The starting design was a 73-residue minibinder modelled against a phage tail protein from Gammaproteobacteria, possibly a single domain of it. All structures and effects on binding described here were computed, not measured.

Target: MPYTLTLDSVDLAGDPDLGGEQLQWTDEHEWDPVEQSQDRSLGGALIVQEGVKLFGRPVTLASNDGAWFTKATIDALQALRDQPGIVMLLTLPTGQQHHVTWNRVAGAPVEAVPLYRQAVYQPDDLFLLTLRLITVAPPPAP

Starting design: SWERLFAIAGERLSPEEMERFLDEAVRRDAGPRFLPRLGERMERLHRAGRFSDEELSELAKHAIRFRRELRAQ

Backbone model:
């Protein structure tokens, strides 16, 4: 069964020999959807208040040793990065979909490291990739 | 082209041993383990200092192309 990994129009798993679907969601299991505060009353009672976090879940996708990306793909991602306020659709290999934007406070939104350093890169040269995204509300329905 | 240059070098040096092992790894593991195994060999060659970064970049692309050709047969 073919695995899908797309960010908006960019197909991260388009080349079956480069393993792009192996990008790892490194913070998948660190999310707590419930915000909590705890206080003590003057009488000693524990006061617990909670609220649901509506979006804002980090999605940091990073290469492992099984996911390489071409410079052409990096350039396409950088074109998306350069658009302020963009909301993109992320489709994970599980089929799960999230509306996301760039998580610009967490670091470089598109971090690309060449496998081998060269003065000039060709479109098919290979890179390791980290994408820093965060979930947002879906865009308004048409 | 780099394909021709690499074939000659691979027959004369330690890279020939790595190419043979790479070919065996590709034959035995066509699944998701191909890139990790290629990357391990490429990293060892990089640390050994026998090839420039440009040559290693071309070697990686050559290995991927070769695997793609074998899968198409």

The binder laid helices 3 and 4 across a group of target loops. Its L35, L38 and I64 gathered around target W68, while M42, D53, L56 and S57 met target Y116. Along helix 4, K61 formed salt bridges with target D124 and D125, and R67, R68 and R71 faced the target's acidic D15/D17 loop. Each round made replacements in the parent, the best design up to that point.

## Round 1: S57D/R68K

S57D/R68K, both in helix 4, was strongly disfavored by the calculation. S57 had hydrogen-bonded to target Q118 and D125, and R68 had paired with target D15 and D17. The variant could not be placed reliably. Aspartate beside D125 may have been repelled, but the replacements were not tested separately.

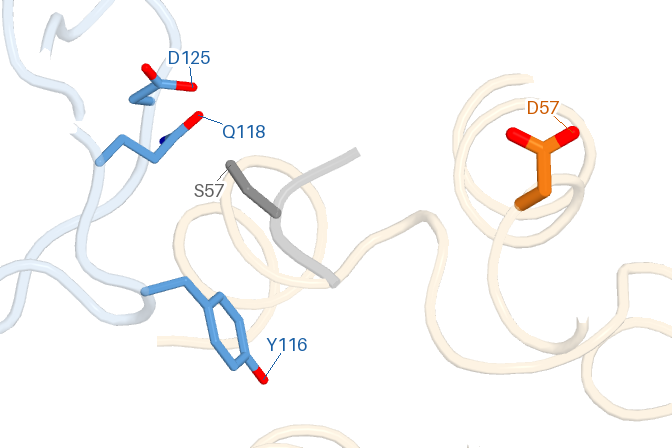
S57D on the parent's pose near target Y116, Q118 and D125, with the old side chain gray, the new orange and target residues blue. Only one of the repeated predictions is pictured each time, with dashes for its possible hydrogen bonds; the text goes by what most predictions agree on, which may be fewer bonds.

## Round 2: L35R

With L35R in helix 3, predicted affinity was much lower. Leucine had nestled against target L18, G66, A67 and W68, and no dependable binding arrangement emerged with arginine. The contacts therefore could not show what had changed.

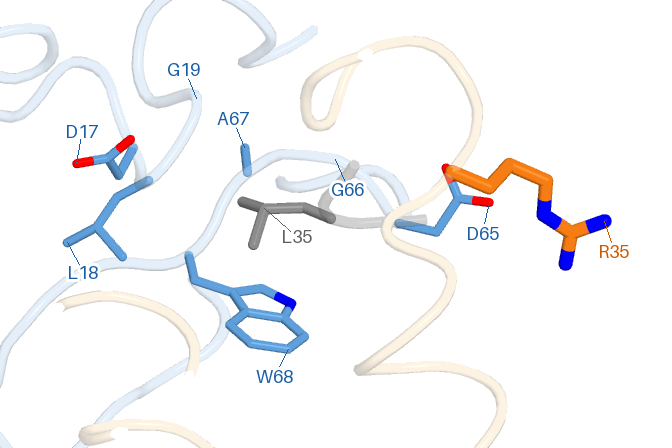
L35R on the parent's pose, near target L18, G66 and W68.

## Round 3: P15L

P15L in helix 2 was expected to help, and the variant became the parent. Neither residue consistently touched the target, although binder R67 gained packing against target D17 and R71 against target P16. Any effect was presumably indirect, perhaps through releasing proline's constraint on the backbone.

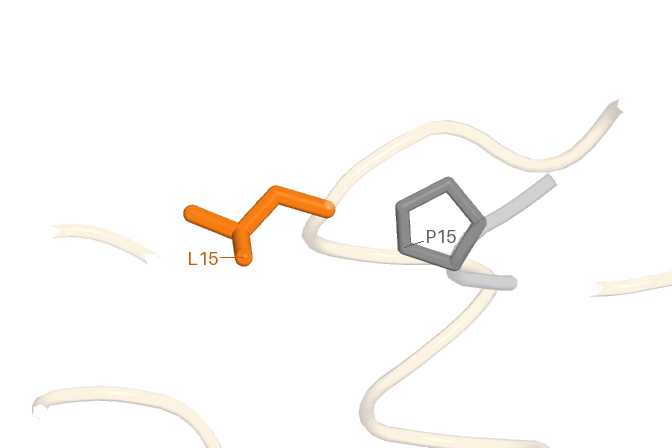
P15L, with the old binder laid onto the new pose and no target residue nearby.

## Round 4: L56I/R71H

The helix 4 pair L56I/R71H was expected to hurt considerably. I56 still met target Y116, but the shorter, mostly neutral H71 lost arginine's salt bridge to target D17 and its contact with P16. Binder D53 also left target Y116, and S57 lost its bond to target Q118. Either replacement could have been responsible.

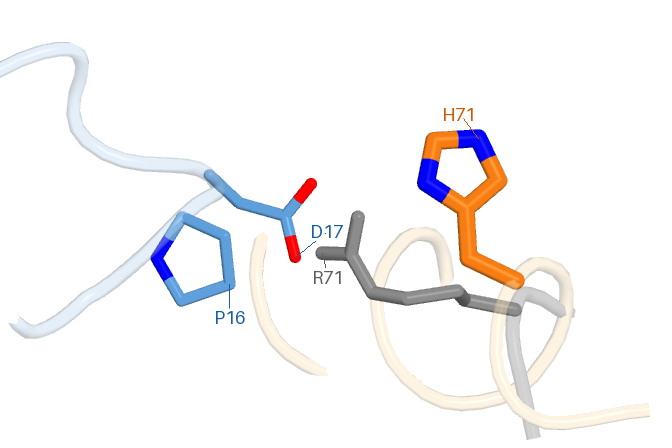
R71H beside target P16 and D17.

## Round 5: L35R/R68K

The calculation favored L35R/R68K, and both replacements were carried forward. In helix 3, R35 gave up target G66 and A67, kept L18 and W68, and hydrogen-bonded to the D65 backbone. In helix 4, K68 paired with target D15 and D17, whereas the parent's arginine reached only D15. Binder F34 gained contact with target D17, and D53 bonded to the target's R117 backbone.

Both replacements had appeared in disfavored variants, so context evidently mattered: R35 now had L15 and K68 alongside it, and K68 was no longer paired with D57.

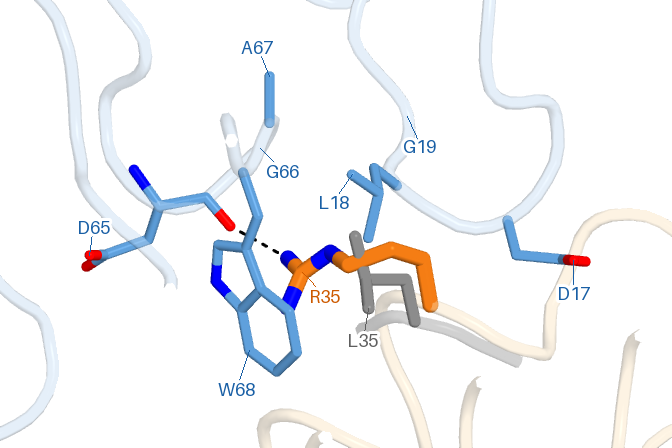
L35R among target L18, D65 and W68.

## Round 6: R35F

R35F left predicted affinity far lower. Phenylalanine touched target D17 and W68 but lost L18 and the D65 backbone bond, while helix 4 lost contacts with target Q118 and D17. A rigid ring may have fitted here less easily than a flexible chain.

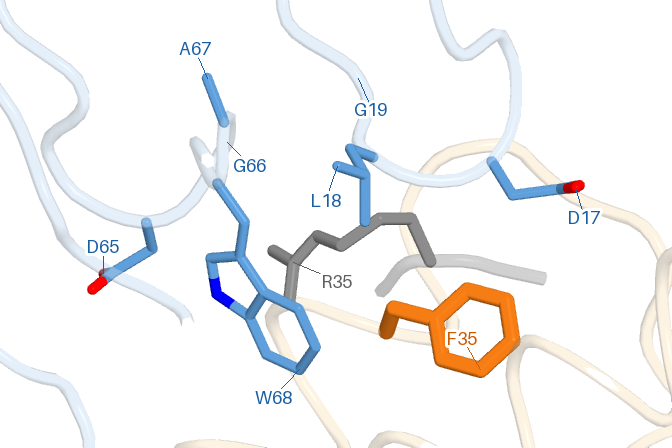
R35F near target D17, L18 and W68.

## Round 7: D53N

D53N in helix 4 made essentially no predicted difference and was not retained. Like aspartate, the similarly shaped asparagine lay against target Y116 and bonded to the R117 backbone, suggesting that the negative charge was dispensable.

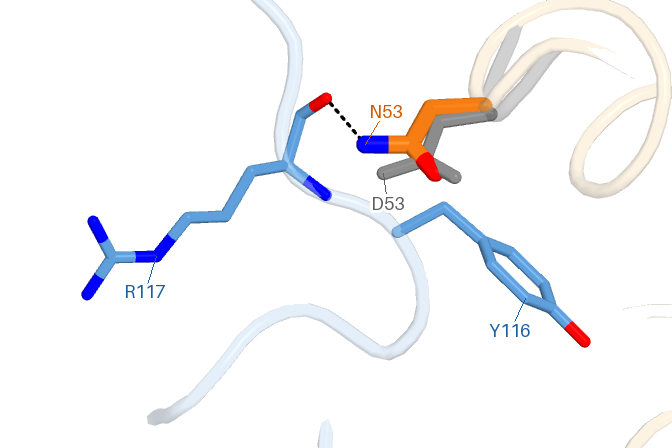
D53N beside target Y116 and R117.

## Round 8: E54R/I64F

The calculation heavily disfavored E54R/I64F in helix 4, and gave no trustworthy placement. E54 had only grazed target Q118, whereas I64 had sat against target L18, W68 and L126. Crowding by phenylalanine was plausible, though the charge reversal could also have contributed.

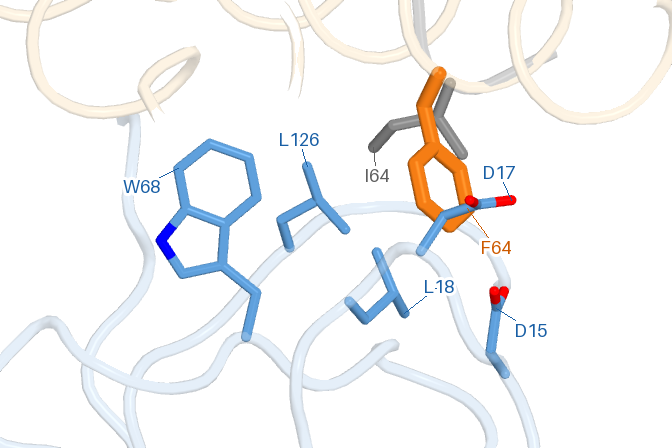
I64F on the parent's pose, near target L18, W68 and L126.

## Round 9: D53V

Predicted affinity was lower with D53V. Valine cannot hydrogen-bond through its side chain; it lost the bond to target R117 and only brushed Y116. Binder R35 switched to other backbone partners, and F34 and I64 lost contacts. Together with D53N, this suggested that position 53 needed polarity more than charge.

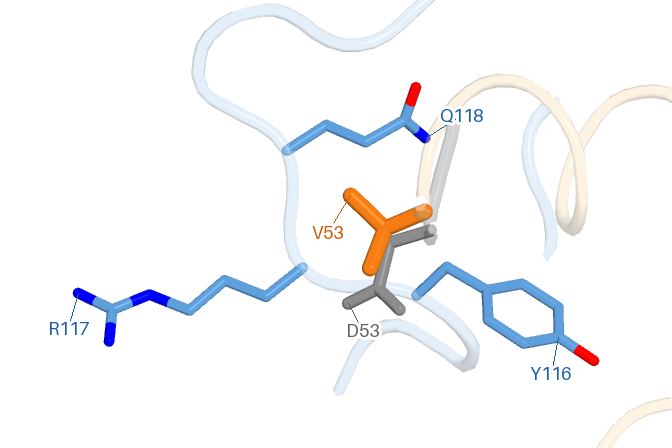
D53V near target Y116, R117 and Q118.

## Round 10: L38E

L38E in helix 3 was expected to hurt severely. Leucine had rested on target W68, and the variant found no convincing position on the target. Burying a carboxylate against tryptophan would probably cost hydration without supplying a charged partner.

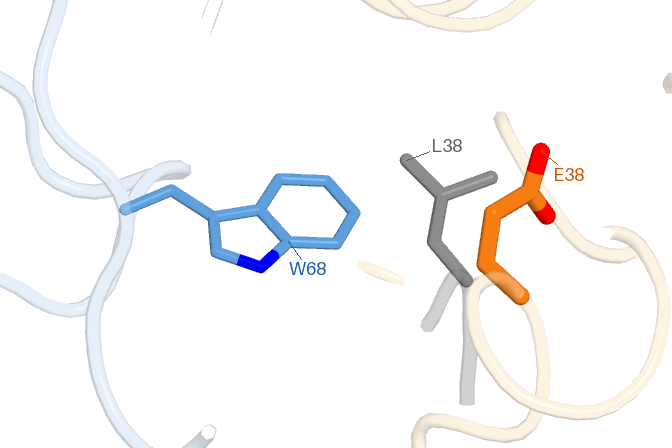
L38E on the parent's pose, beside target W68.

## Round 11: I64V/R67Q

For I64V/R67Q in helix 4, predicted affinity was sharply lower and the binding arrangement uncertain. Valine offered less surface to target L18, W68 and L126, and neutral glutamine could not reproduce the salt bridge to target D17. Either change might have mattered.

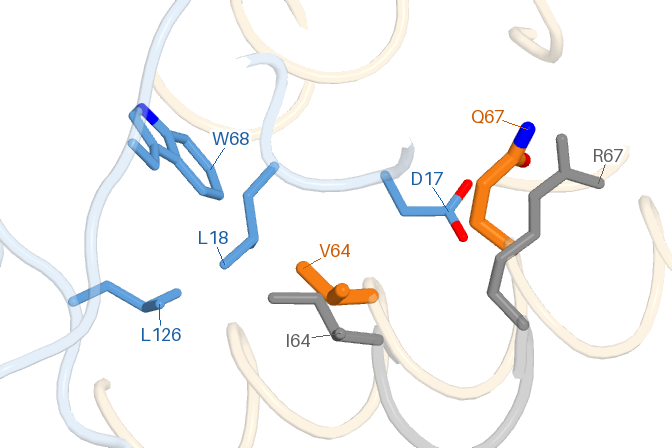
I64V/R67Q near target D17, L18, W68 and L126.

## Round 12: S57I

S57I was strongly disfavored by the calculation. Serine's contact with target Y116 and hydrogen bonds to Q118 and D125 gave way to packing on L126. The binder shifted, separating its I64 from target L126 and its R65 from target D124. This polar niche apparently suited a small hydroxyl better than a branched hydrocarbon.

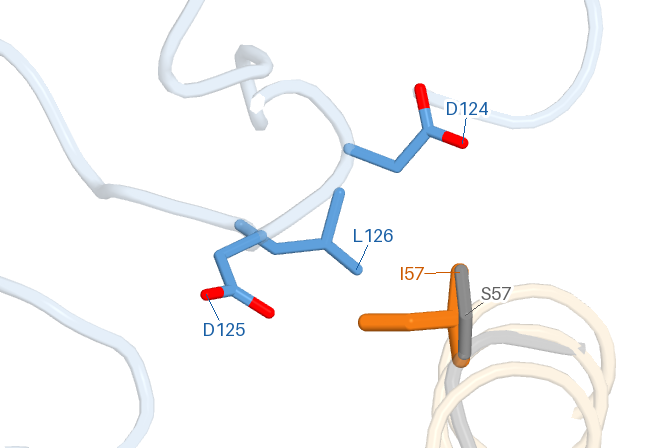
S57I near target D124, D125 and L126, with the old binder laid onto the new pose.

## Round 13: R35L/K61E

R35L/K61E was expected to hurt greatly. L35 recovered its original contacts, but in helix 4, E61 replaced the salt bridges to target D124 and D125 with a negative charge near D125. Binder R65 also lost target D124. Repulsion was the likelier cause, although it was not isolated.

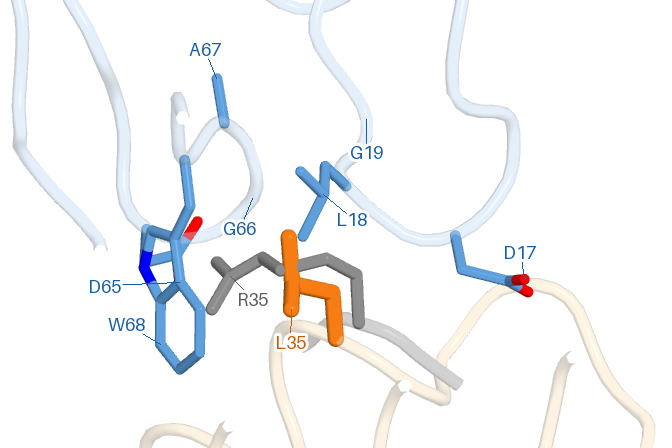
R35L among target L18, G66, A67 and W68.

## Round 14: R35W

Predicted affinity was much lower for R35W. Tryptophan met target L18, G19, Q22 and G66 but lost W68 and the D65 bond, and binder S57 lost its bond to target Q118. As with phenylalanine, the ring may have been too bulky to settle well.

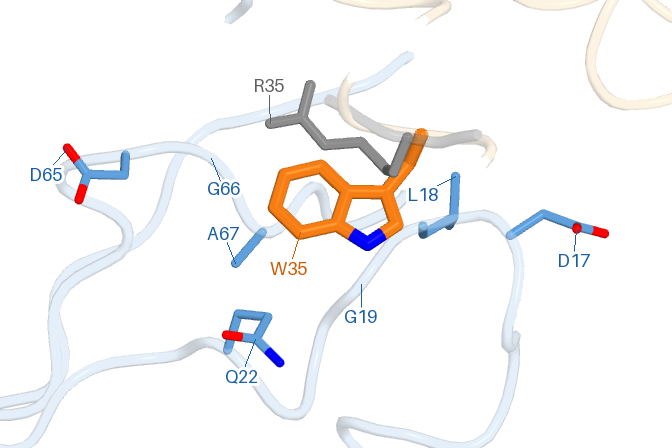
R35W near target L18, G19, Q22 and G66.

## Round 15: R35F/E54N

The calculation disfavored R35F/E54N by a wide margin. N54, like glutamate, scarcely reached target Q118. F35 lacked the bond to target D65 but spread across target D17 to G19 and G66 to W68. Broader contact thus did not rescue a replacement already disfavored alone.

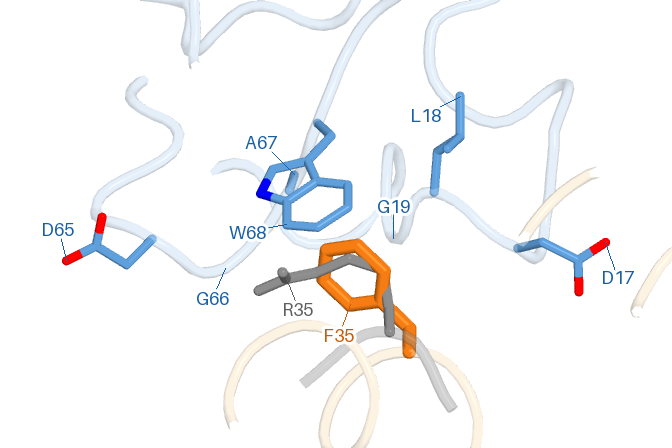
R35F among target D17, L18, G66 and W68.

## Round 16: L56H

L56H in helix 4 was expected to hurt substantially. Histidine did not maintain leucine's contact with target Y116, and the backbone bonds from binder R35 and D53 disappeared. Nonpolar packing against the tyrosine may have steadied the wider interface.

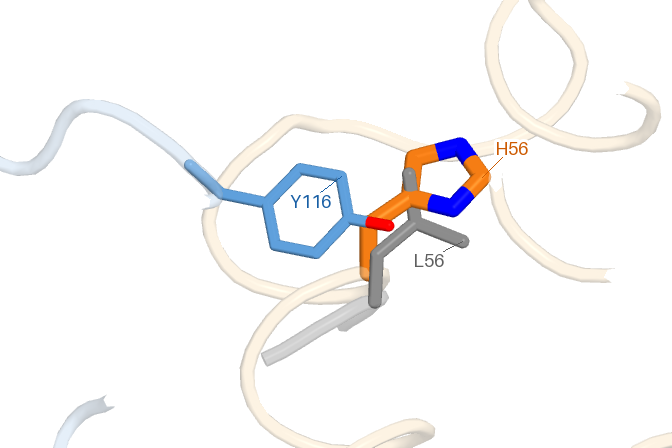
L56H beside target Y116.

## Round 17: R35V

R35V left predicted affinity about unchanged, so arginine stayed. Valine touched target L18, G66 and W68 without the D65 bond, and binder F34 lost target D17. Neither that bond nor a positive charge therefore seemed essential, which pointed to shape as the difficulty with aromatic replacements.

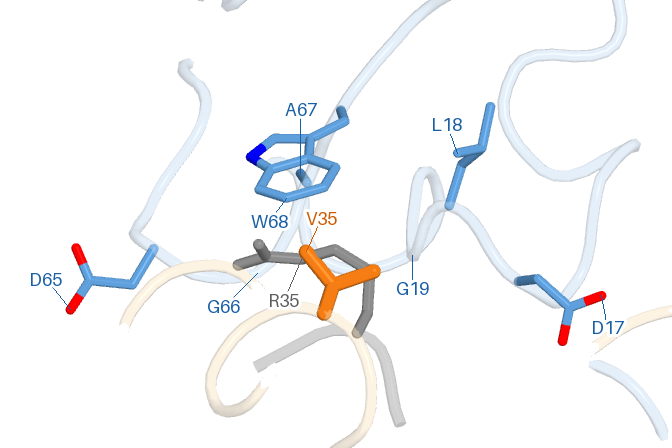
R35V among target L18, G66 and W68.

## Round 18: R41F

With R41F in helix 3, predicted affinity was higher, and this variant became the parent. Neither side chain made a lasting contact with the target, so the contacts did not explain the gain.

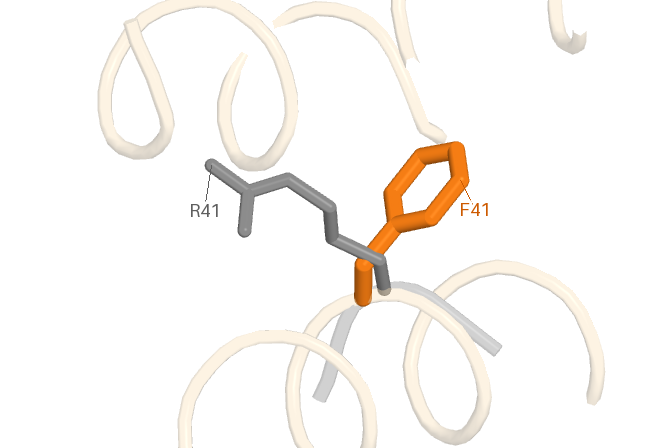
R41F, with no target residue close enough to draw.

## Round 19: I64Y/R71K

I64Y/R71K in helix 4 was strongly disfavored by the calculation. K71 preserved the salt bridge to target D17. Y64 kept target L18 but left W68 and L126 for D15 and D17, hydrogen-bonding to D15, while binder K68 lost its bridge to D17. Tyrosine seemed the more disruptive replacement, though neither was tested alone.

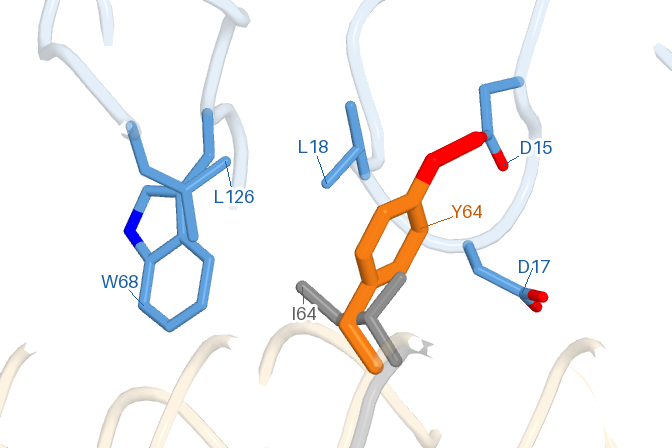
I64Y near target D15, D17, L18, W68 and L126.

## The final design and the target's preferences

The best design, from round 18, carried P15L/L35R/R41F/R68K. Its predicted affinity was far higher than the starting design's, and its interface was modelled with confidence.

Final design: SWERLFAIAGERLSLEEMERFLDEAVRRDAGPRFRPRLGEFMERLHRAGRFSDEELSELAKHAIRFRKELRAQ

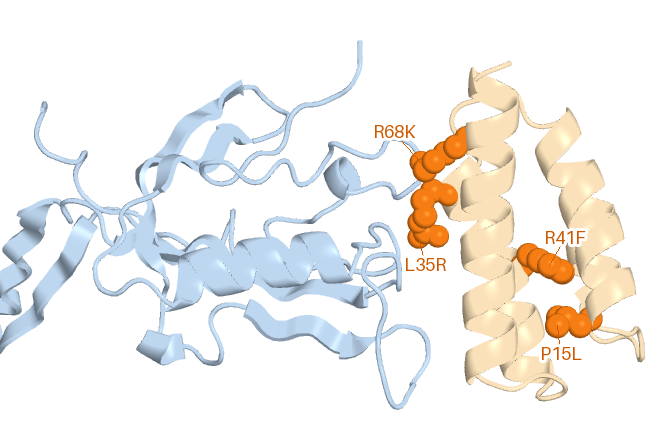
The final complex, with the target pale blue, the binder pale orange and side chains differing from the start as orange spheres.

The predictions favored nonpolar cover for the target's L18, W68 and L126 patch, supplied by binder L38 and I64. Position 35 accepted arginine or valine in the later background, but not phenylalanine or tryptophan. Around target Y116, they favored leucine at binder position 56, a small hydrogen-bonding serine at 57, and aspartate or asparagine at 53. Away from the interface, L15 and F41 were favored for uncertain reasons.

The target's acidic loops were best matched, in the predictions, by positive side chains: binder K61 and R65 at the D124/D125 loop, and R67, K68 and R71 at the D15/D17 loop. The calculations argued against glutamate at binder position 38 and, on the weaker evidence of paired replacements, against acids at 57 or 61, resizing I64, or removing the charge at 67 or 71.